# Side-chain substitutions in a minibinder against a MIP18 family-like protein

The target is a bacterial protein containing a MIP18 family-like domain, and the sequence used here may be just one domain of it. The binding site lies mostly on its strands, with contributions from nearby loops and a helix.

Target sequence: MIQKNQIIEAIKQVYDPEIPVDIYELGLIYEINILPLNNIEVLMTLTSPNCPAADTIPIQIEERIRAIEGVNDVMIHLTFEPPYTTDRMSEAAKLELGFA

Starting minibinder, 74 residues: NRGRPLTPAERASAARDHAIFLRRFRAKVPRRLRGEVDAFRRFILDRIARPDATPRELRRRFRRFLARLEERER

Predicted starting complex, target first:
Amino acid sequence: MIQKNQIIEAIKQVYDPEIPVDIYELGLIYEINILPLNNIEVLMTLTSPNCPAADTIPIQIEERIRAIEGVNDVMIHLTFEPPYTTDRMSEAAKLELGFA
Amino acid sequence: NRGRPLTPAERASAARDHAIFLRRFRAKVPRRLRGEVDAFRRFILDRIARPDATPRELRRRFRRFLARLEERER
Repeated sequence: MIQKNQIIEAIKQVYDPEIPVDIYELGLIYEINILPLNNIEVLMTLTSPNCPAADTIPIQIEERIRAIEGVNDVMIHLTFEPPYTTDRMSEAAKLELGFA
Repeated sequence: NRGRPLTPAERASAARDHAIFLRRFRAKVPRRLRGEVDAFRRFILDRIARPDATPRELRRRFRRFLARLEERER
């Protein structure tokens, strides 16, 4: 049986190319849903709509989630509603990036 | 703000993502169910093309489709 923490750990392996914090700690993941037939749905955002990694990050997440044993496939939904804010960062990410 | 219609760029992205997913998904389901995948593909791509489609509606329809197919695989 697929567990949400397996998906979170896979997502934590993905980094923004310019920010030394994984994309989960940055708060880019809005929802993770385990759907029928072992399919995964991820709702996510980026730090801006013009982010140069806009195609790269979702593909890396998709590939890592698809590699989890038992996962059939995954659909990544990229959204900018609500807009991303740095308040979504974990406390650890805020410390790493100097937000005190 | 949830449930706002997709922008034109979001509609194009959603159409591409659904088409890619459903093509891969079709290959993984039993042959007897592939007609249902094809029918859903036509339906959801037509729905995404309408300016009043919302992300919440599209996710709900996608989830219902998967649940229906799971029931049919039994």

The binder faces this site with its first and third helices. Every structure and binding effect described here is computed rather than measured. Each trial makes one substitution in the parent sequence, meaning the best binder so far.

## Trial 1: leucine in place of Lys28

With leucine in place of Lys28, the interface is predicted to become much weaker. Lys28, in the binder's first helix, forms a salt bridge with target Asp73 and a hydrogen bond to the backbone of target Asn72. Leucine can do neither, which may explain why the variant cannot be placed reliably on the target. Lysine stays.

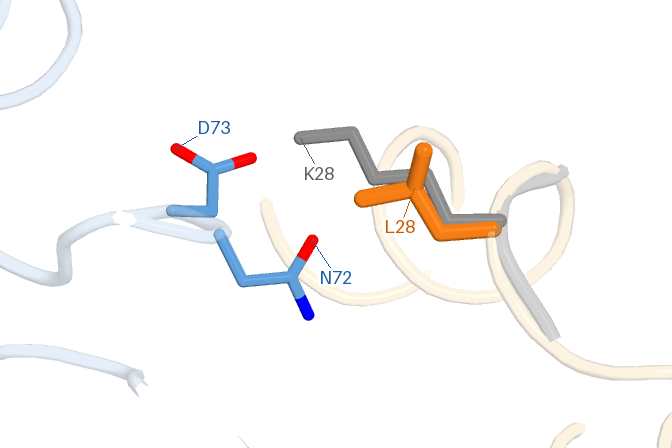
Leucine (orange) in place of Lys28 (gray), overlaid on the parent's pose, with target Asn72 and Asp73 (blue). The close-ups each come from a single predicted structure, whose polar contacts are dashed; the text follows the consensus of the predictions, so the two can differ.

## Trial 2: arginine in place of Ala9

Compared with the parent sequence, the binder carrying arginine in place of Ala9 shows a large gain in predicted affinity. This first-helix alanine has no lasting contact with the target, and the longer, positively charged arginine only grazes target Pro49. So light a contact does not explain the gain. Arg9 is carried forward.

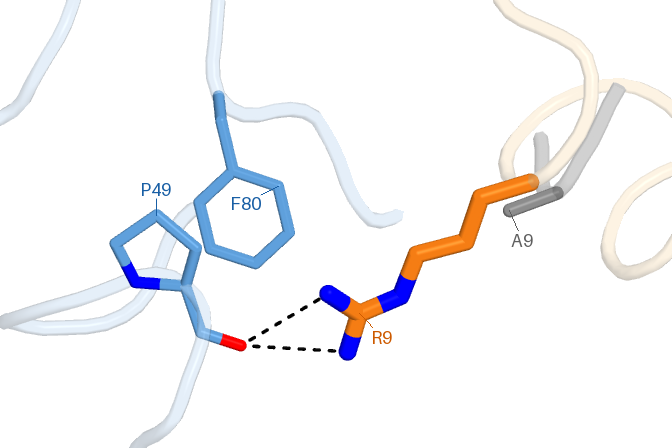
Arginine in place of Ala9, with target Pro49 and Phe80.

## Trial 3: phenylalanine in place of His18

If you put phenylalanine in place of His18, predicted binding goes down. Either ring rests against target Met75 from the first helix, so the contacts leave the loss unexplained. Histidine's smaller size or polarity may suit the position better, and it is kept.

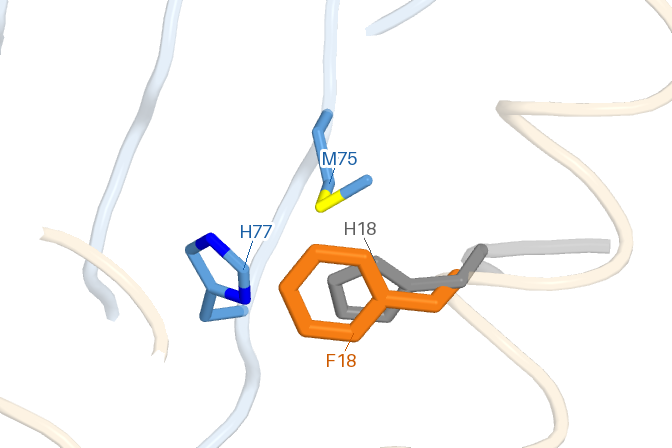
Phenylalanine in place of His18, with target Met75 and His77.

## Trial 4: asparagine in place of Phe21

Asparagine in place of Phe21: a much worse binder, by prediction. The phenyl ring extends from the first helix to lie against target Asn39, Asp73, Val74 and Met75. Small, polar asparagine probably cannot cover that surface, and no dependable binding arrangement emerges. Phe21 remains.

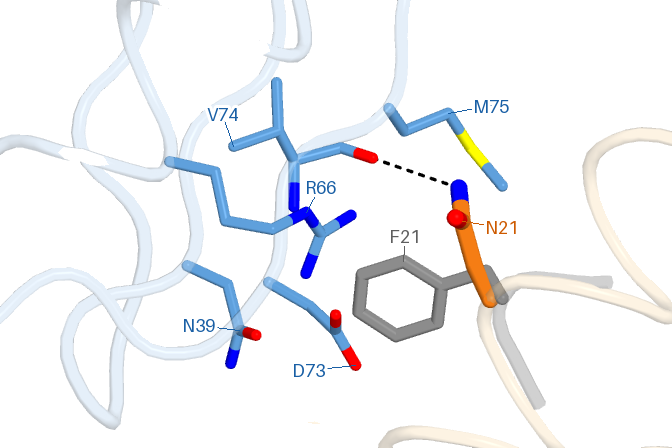
Asparagine in place of Phe21, with target Asn39, Arg66, Asp73, Val74 and Met75.

## Trial 5: alanine in place of Lys28

Judged against the parent sequence, alanine in place of Lys28 confers greatly diminished binding in the model. A methyl group cannot reproduce lysine's bonds to target Asn72 and Asp73, and the binder's placement becomes uncertain. Since alanine and leucine fare alike despite their different sizes, the missing charged amine is the likely cause. Lys28 is retained.

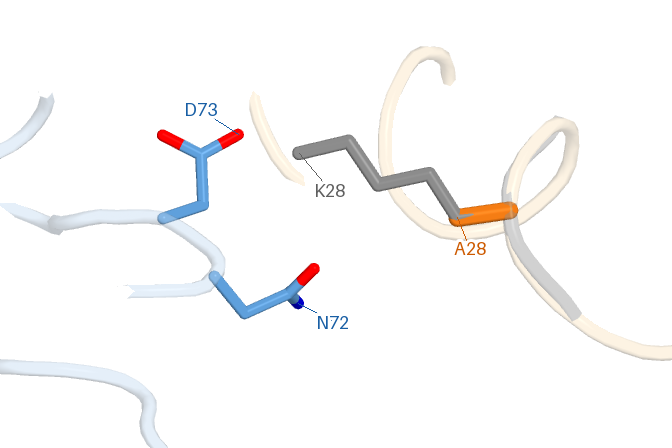
Alanine in place of Lys28, overlaid on the parent's pose, with target Asn72 and Asp73.

## Trial 6: glutamine in place of Arg2

The short version for glutamine in place of Arg2: better binding is expected. Arg2, in the binder's N-terminal loop, has no consistent partner on the target. Glutamine settles against target Leu43 and hydrogen-bonds to target Thr79, so its neutral amide may help tether the loop. Binder Arg59 also gains a salt bridge with target Glu41, which could contribute. Gln2 joins Arg9 in the parent sequence.

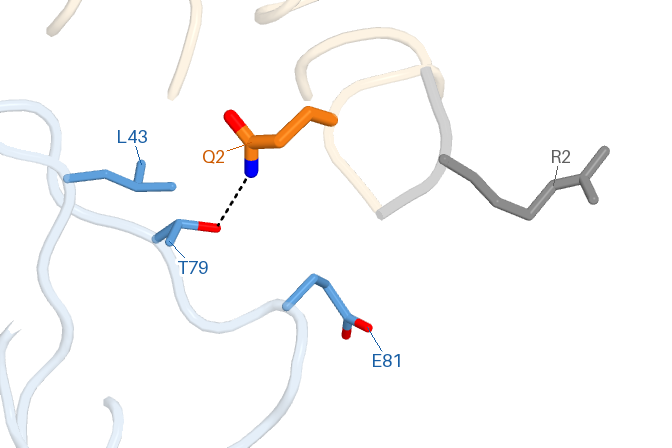
Glutamine in place of Arg2, with the earlier binder overlaid on the new pose beside target Leu43, Thr79 and Glu81.

## Trial 7: leucine in place of Glu70

With leucine in place of Glu70, the modelled interface becomes far weaker. Glu70, in the third helix, lies against target Pro36 and Leu37 and hydrogen-bonds to the latter's backbone. Leucine keeps only the nonpolar contact with Leu37, suggesting that the hydrogen bond matters. Elsewhere, binder Gln2 leaves target Leu43, while binder Glu10 gains a hydrogen bond to target Thr79. Glu70 stays.

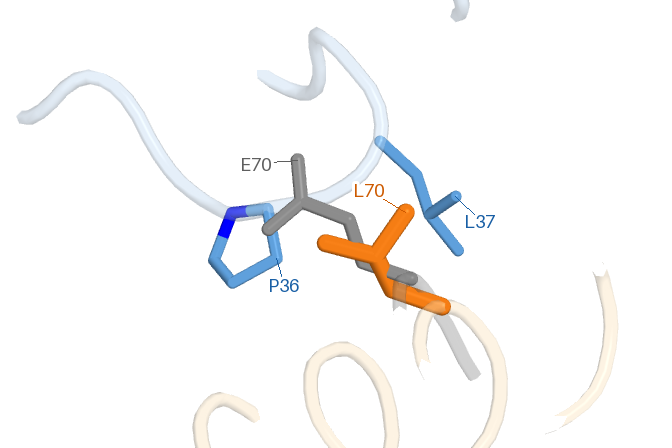
Leucine in place of Glu70, with target Pro36 and Leu37.

## Trial 8: glutamine in place of Arg63

Compared with the parent sequence, the binder carrying glutamine in place of Arg63 shows a large loss of computed affinity. Both side chains reach target Leu35 from the third helix. The cost may be indirect, since binder Arg59 loses its salt bridge with target Glu41 and binder Gln2 loses its contact with target Leu43. Arg63 is kept.

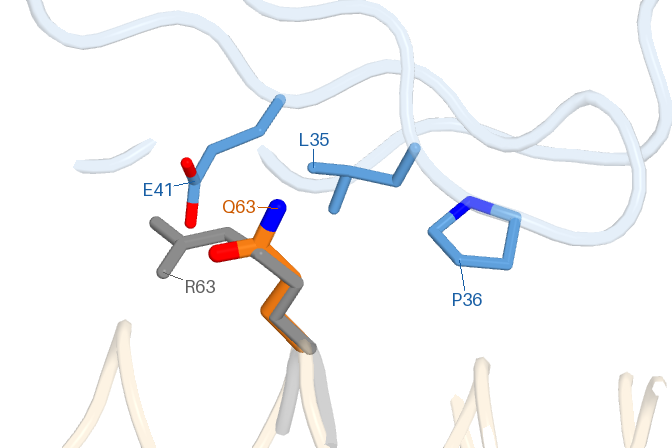
Glutamine in place of Arg63, with target Leu35, Pro36 and Glu41.

## Trial 9: lysine in place of Leu66

If you put lysine in place of Leu66, predicted binding falls sharply. This third-helix leucine nestles against target Leu35, Pro36 and Asn39, whereas the lysine variant finds no convincing position on the target. Burying a charge against this largely nonpolar patch is probably costly. Leu66 remains.

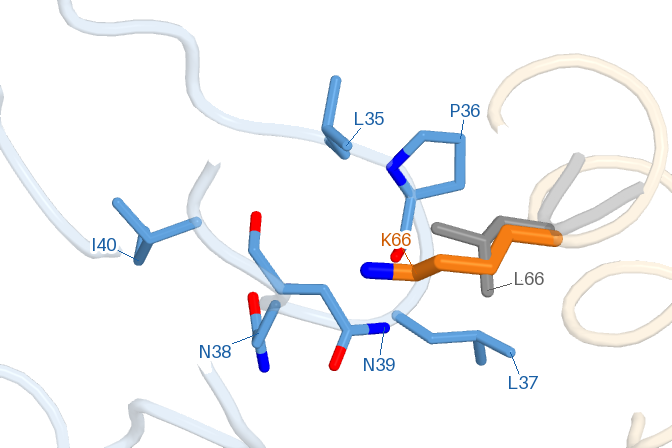
Lysine in place of Leu66, overlaid on the parent's pose, with target residues Leu35 through Ile40.

## Trial 10: tyrosine in place of Phe21

Tyrosine in place of Phe21: a far worse binder in the model. The ring still meets target Asp73, Val74 and Met75, while a hydrogen bond replaces the packing against target Asn39. Binder Lys28 also gains a hydrogen bond to target Asn72. These contacts do not account for the loss, though the added hydroxyl may be hard to accommodate or to strip of water. Phenylalanine stays.

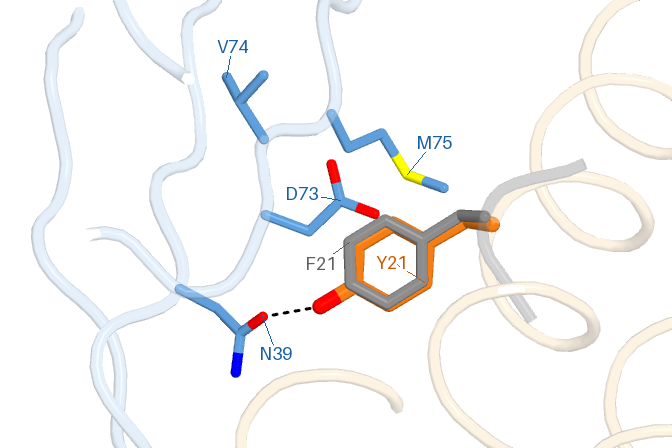
Tyrosine in place of Phe21, with target Asn39, Asp73, Val74 and Met75.

## Trial 11: asparagine in place of Phe21

Judged against the parent sequence, which now includes Gln2, asparagine in place of Phe21 again confers much poorer predicted binding. Without the ring against target Asn39, Asp73, Val74 and Met75, the complex is once more poorly defined. The altered loop apparently cannot compensate, and Phe21 is retained.

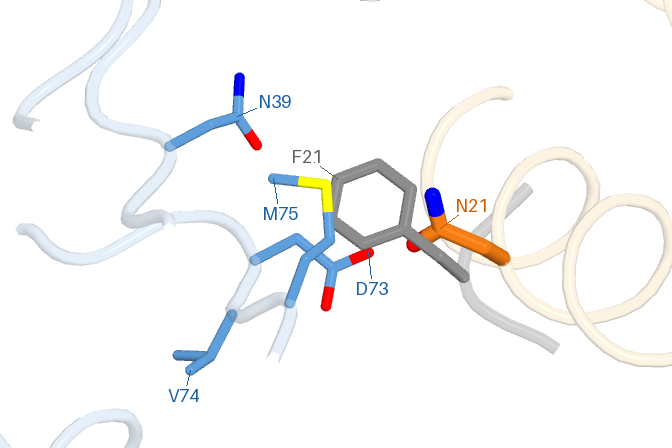
Asparagine in place of Phe21, with target Asn39, Asp73, Val74 and Met75.

## Trial 12: lysine in place of Phe21

The short version for lysine in place of Phe21: much worse binding is expected. Of the ring's packing partners, lysine still lies against only target Met75. It forms salt bridges with target Glu62 and Asp73 and a hydrogen bond to the backbone of target Val74, but brings its positive charge close to target Arg66.

Meanwhile, binder Lys28 and Arg59 lose salt bridges with target Asp73 and Glu31, respectively, and binder Phe62 parts from target Leu35. Taken with asparagine and tyrosine, this suggests that the position needs a nonpolar side chain. Phe21 stays.

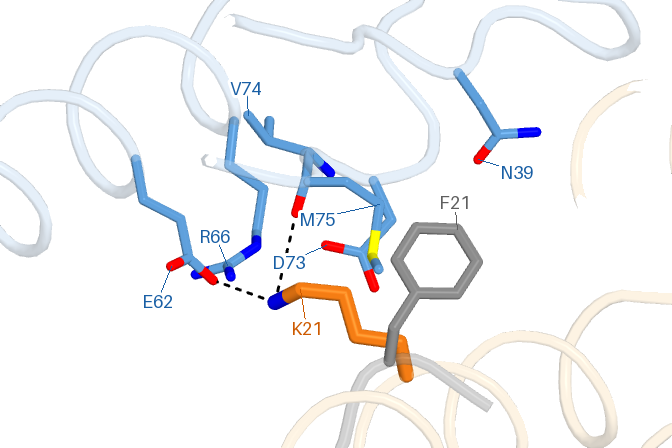
Lysine in place of Phe21, with target Asn39, Glu62, Arg66, Asp73, Val74 and Met75.

## Trial 13: phenylalanine in place of Leu69

With phenylalanine in place of Leu69, the interface is predicted to weaken. Leu69, in the third helix, only brushes target Leu37, and phenylalanine presses against it more fully. The added contact does not explain the loss, although the rigid ring may fit awkwardly. Leucine is kept.

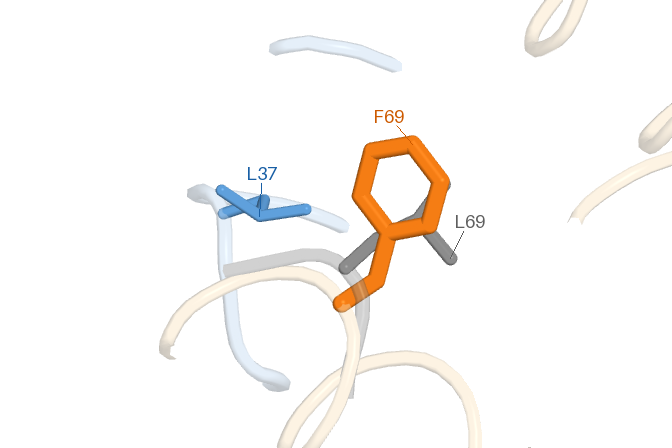
Phenylalanine in place of Leu69, with target Leu37.

## Trial 14: phenylalanine in place of Leu66

Compared with the parent sequence, the binder carrying phenylalanine in place of Leu66 shows a steep loss of predicted affinity. Leucine's fit against target Leu35, Pro36 and Asn39 gives way to an uncertain placement of the whole binder. Since both lysine and a nonpolar ring fare badly, shape probably matters alongside hydrophobicity. Leu66 remains.

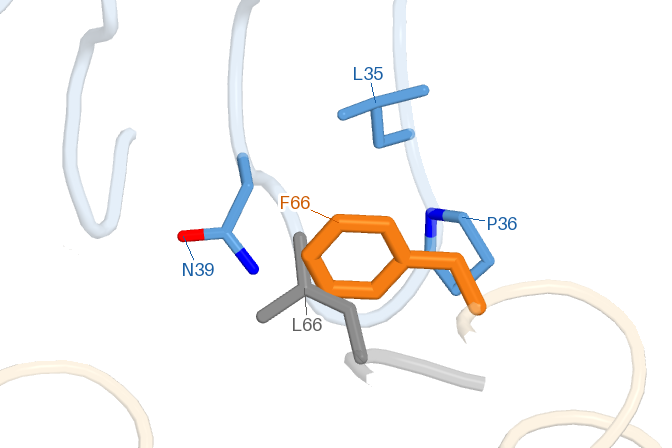
Phenylalanine in place of Leu66, with target Leu35, Pro36 and Asn39.

## Trial 15: leucine in place of Gln2

If you put leucine in place of Gln2, computed binding goes down. The loop residue gives up its contact with target Leu43 and its hydrogen bond to target Thr79, resting instead on target Glu81. Glutamine outperforms both leucine and arginine, which suggests a preference for a neutral, polar side chain. Gln2 stays.

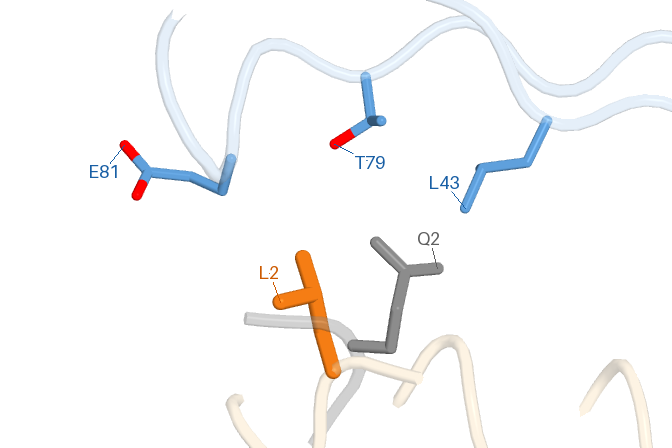
Leucine in place of Gln2, with target Leu43, Thr79 and Glu81.

## Trial 16: leucine in place of Pro55

Leucine in place of Pro55: a better binder, by prediction. Proline, early in the third helix, makes no sustained contact with the target, whereas leucine reaches target His77. Covering more of that strand plausibly explains the gain, even though binder Gln2 loses contact with target Leu43. Leu55 is carried forward.

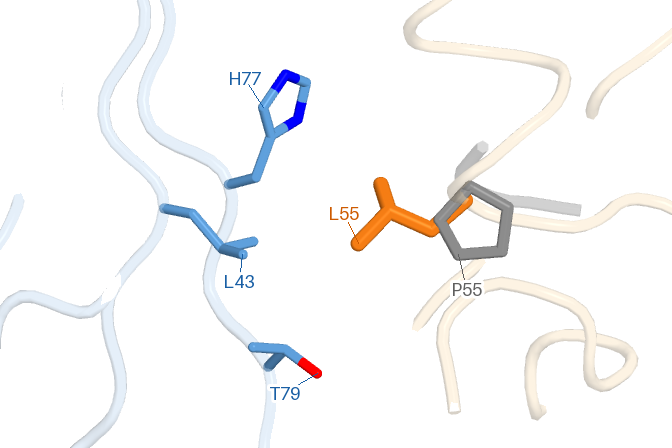
Leucine in place of Pro55, with target Leu43, His77 and Thr79.

## The resulting design

The best design of the series has glutamine in place of Arg2, arginine in place of Ala9 and leucine in place of Pro55. It is predicted to bind far better than the start, and its interface is modelled with confidence.

Final sequence: NQGRPLTPRERASAARDHAIFLRRFRAKVPRRLRGEVDAFRRFILDRIARPDATLRELRRRFRRFLARLEERER

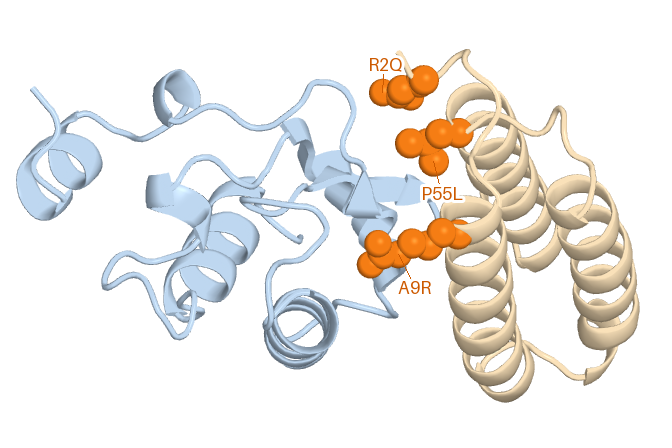
The whole final complex, with the target pale blue, the binder pale orange and side chains that differ from the start as orange spheres.

## What this target wants from a binder

The predictions favor closely fitted nonpolar side chains at the heart of the interface: binder Phe21 against target Val74 and Met75, and binder Leu66 against target Leu35 and Pro36. Binder Leu55 extends the packing to target His77. Binder Phe25 and Phe62 add nonpolar contact, though neither is varied here.

Around this core, the predictions favor specific polar partners: binder Lys28 for target Asp73 and Asn72, and binder Glu70 for the backbone of target Leu37. Binder Arg24 and Arg59, both untested, pair with acidic target residues. Arg9, His18 and Arg63 are preferred on the binder for less evident reasons. Its position 2 does best with a neutral amide, although the partner shifts, and in the final complex Gln2 hydrogen-bonds to target Glu31.

On the binder, the predictions argue against polar groups at position 21, a charge or an aromatic ring at 66, phenylalanine at 18 or 69, and removing the charge at 28, 63 or 70.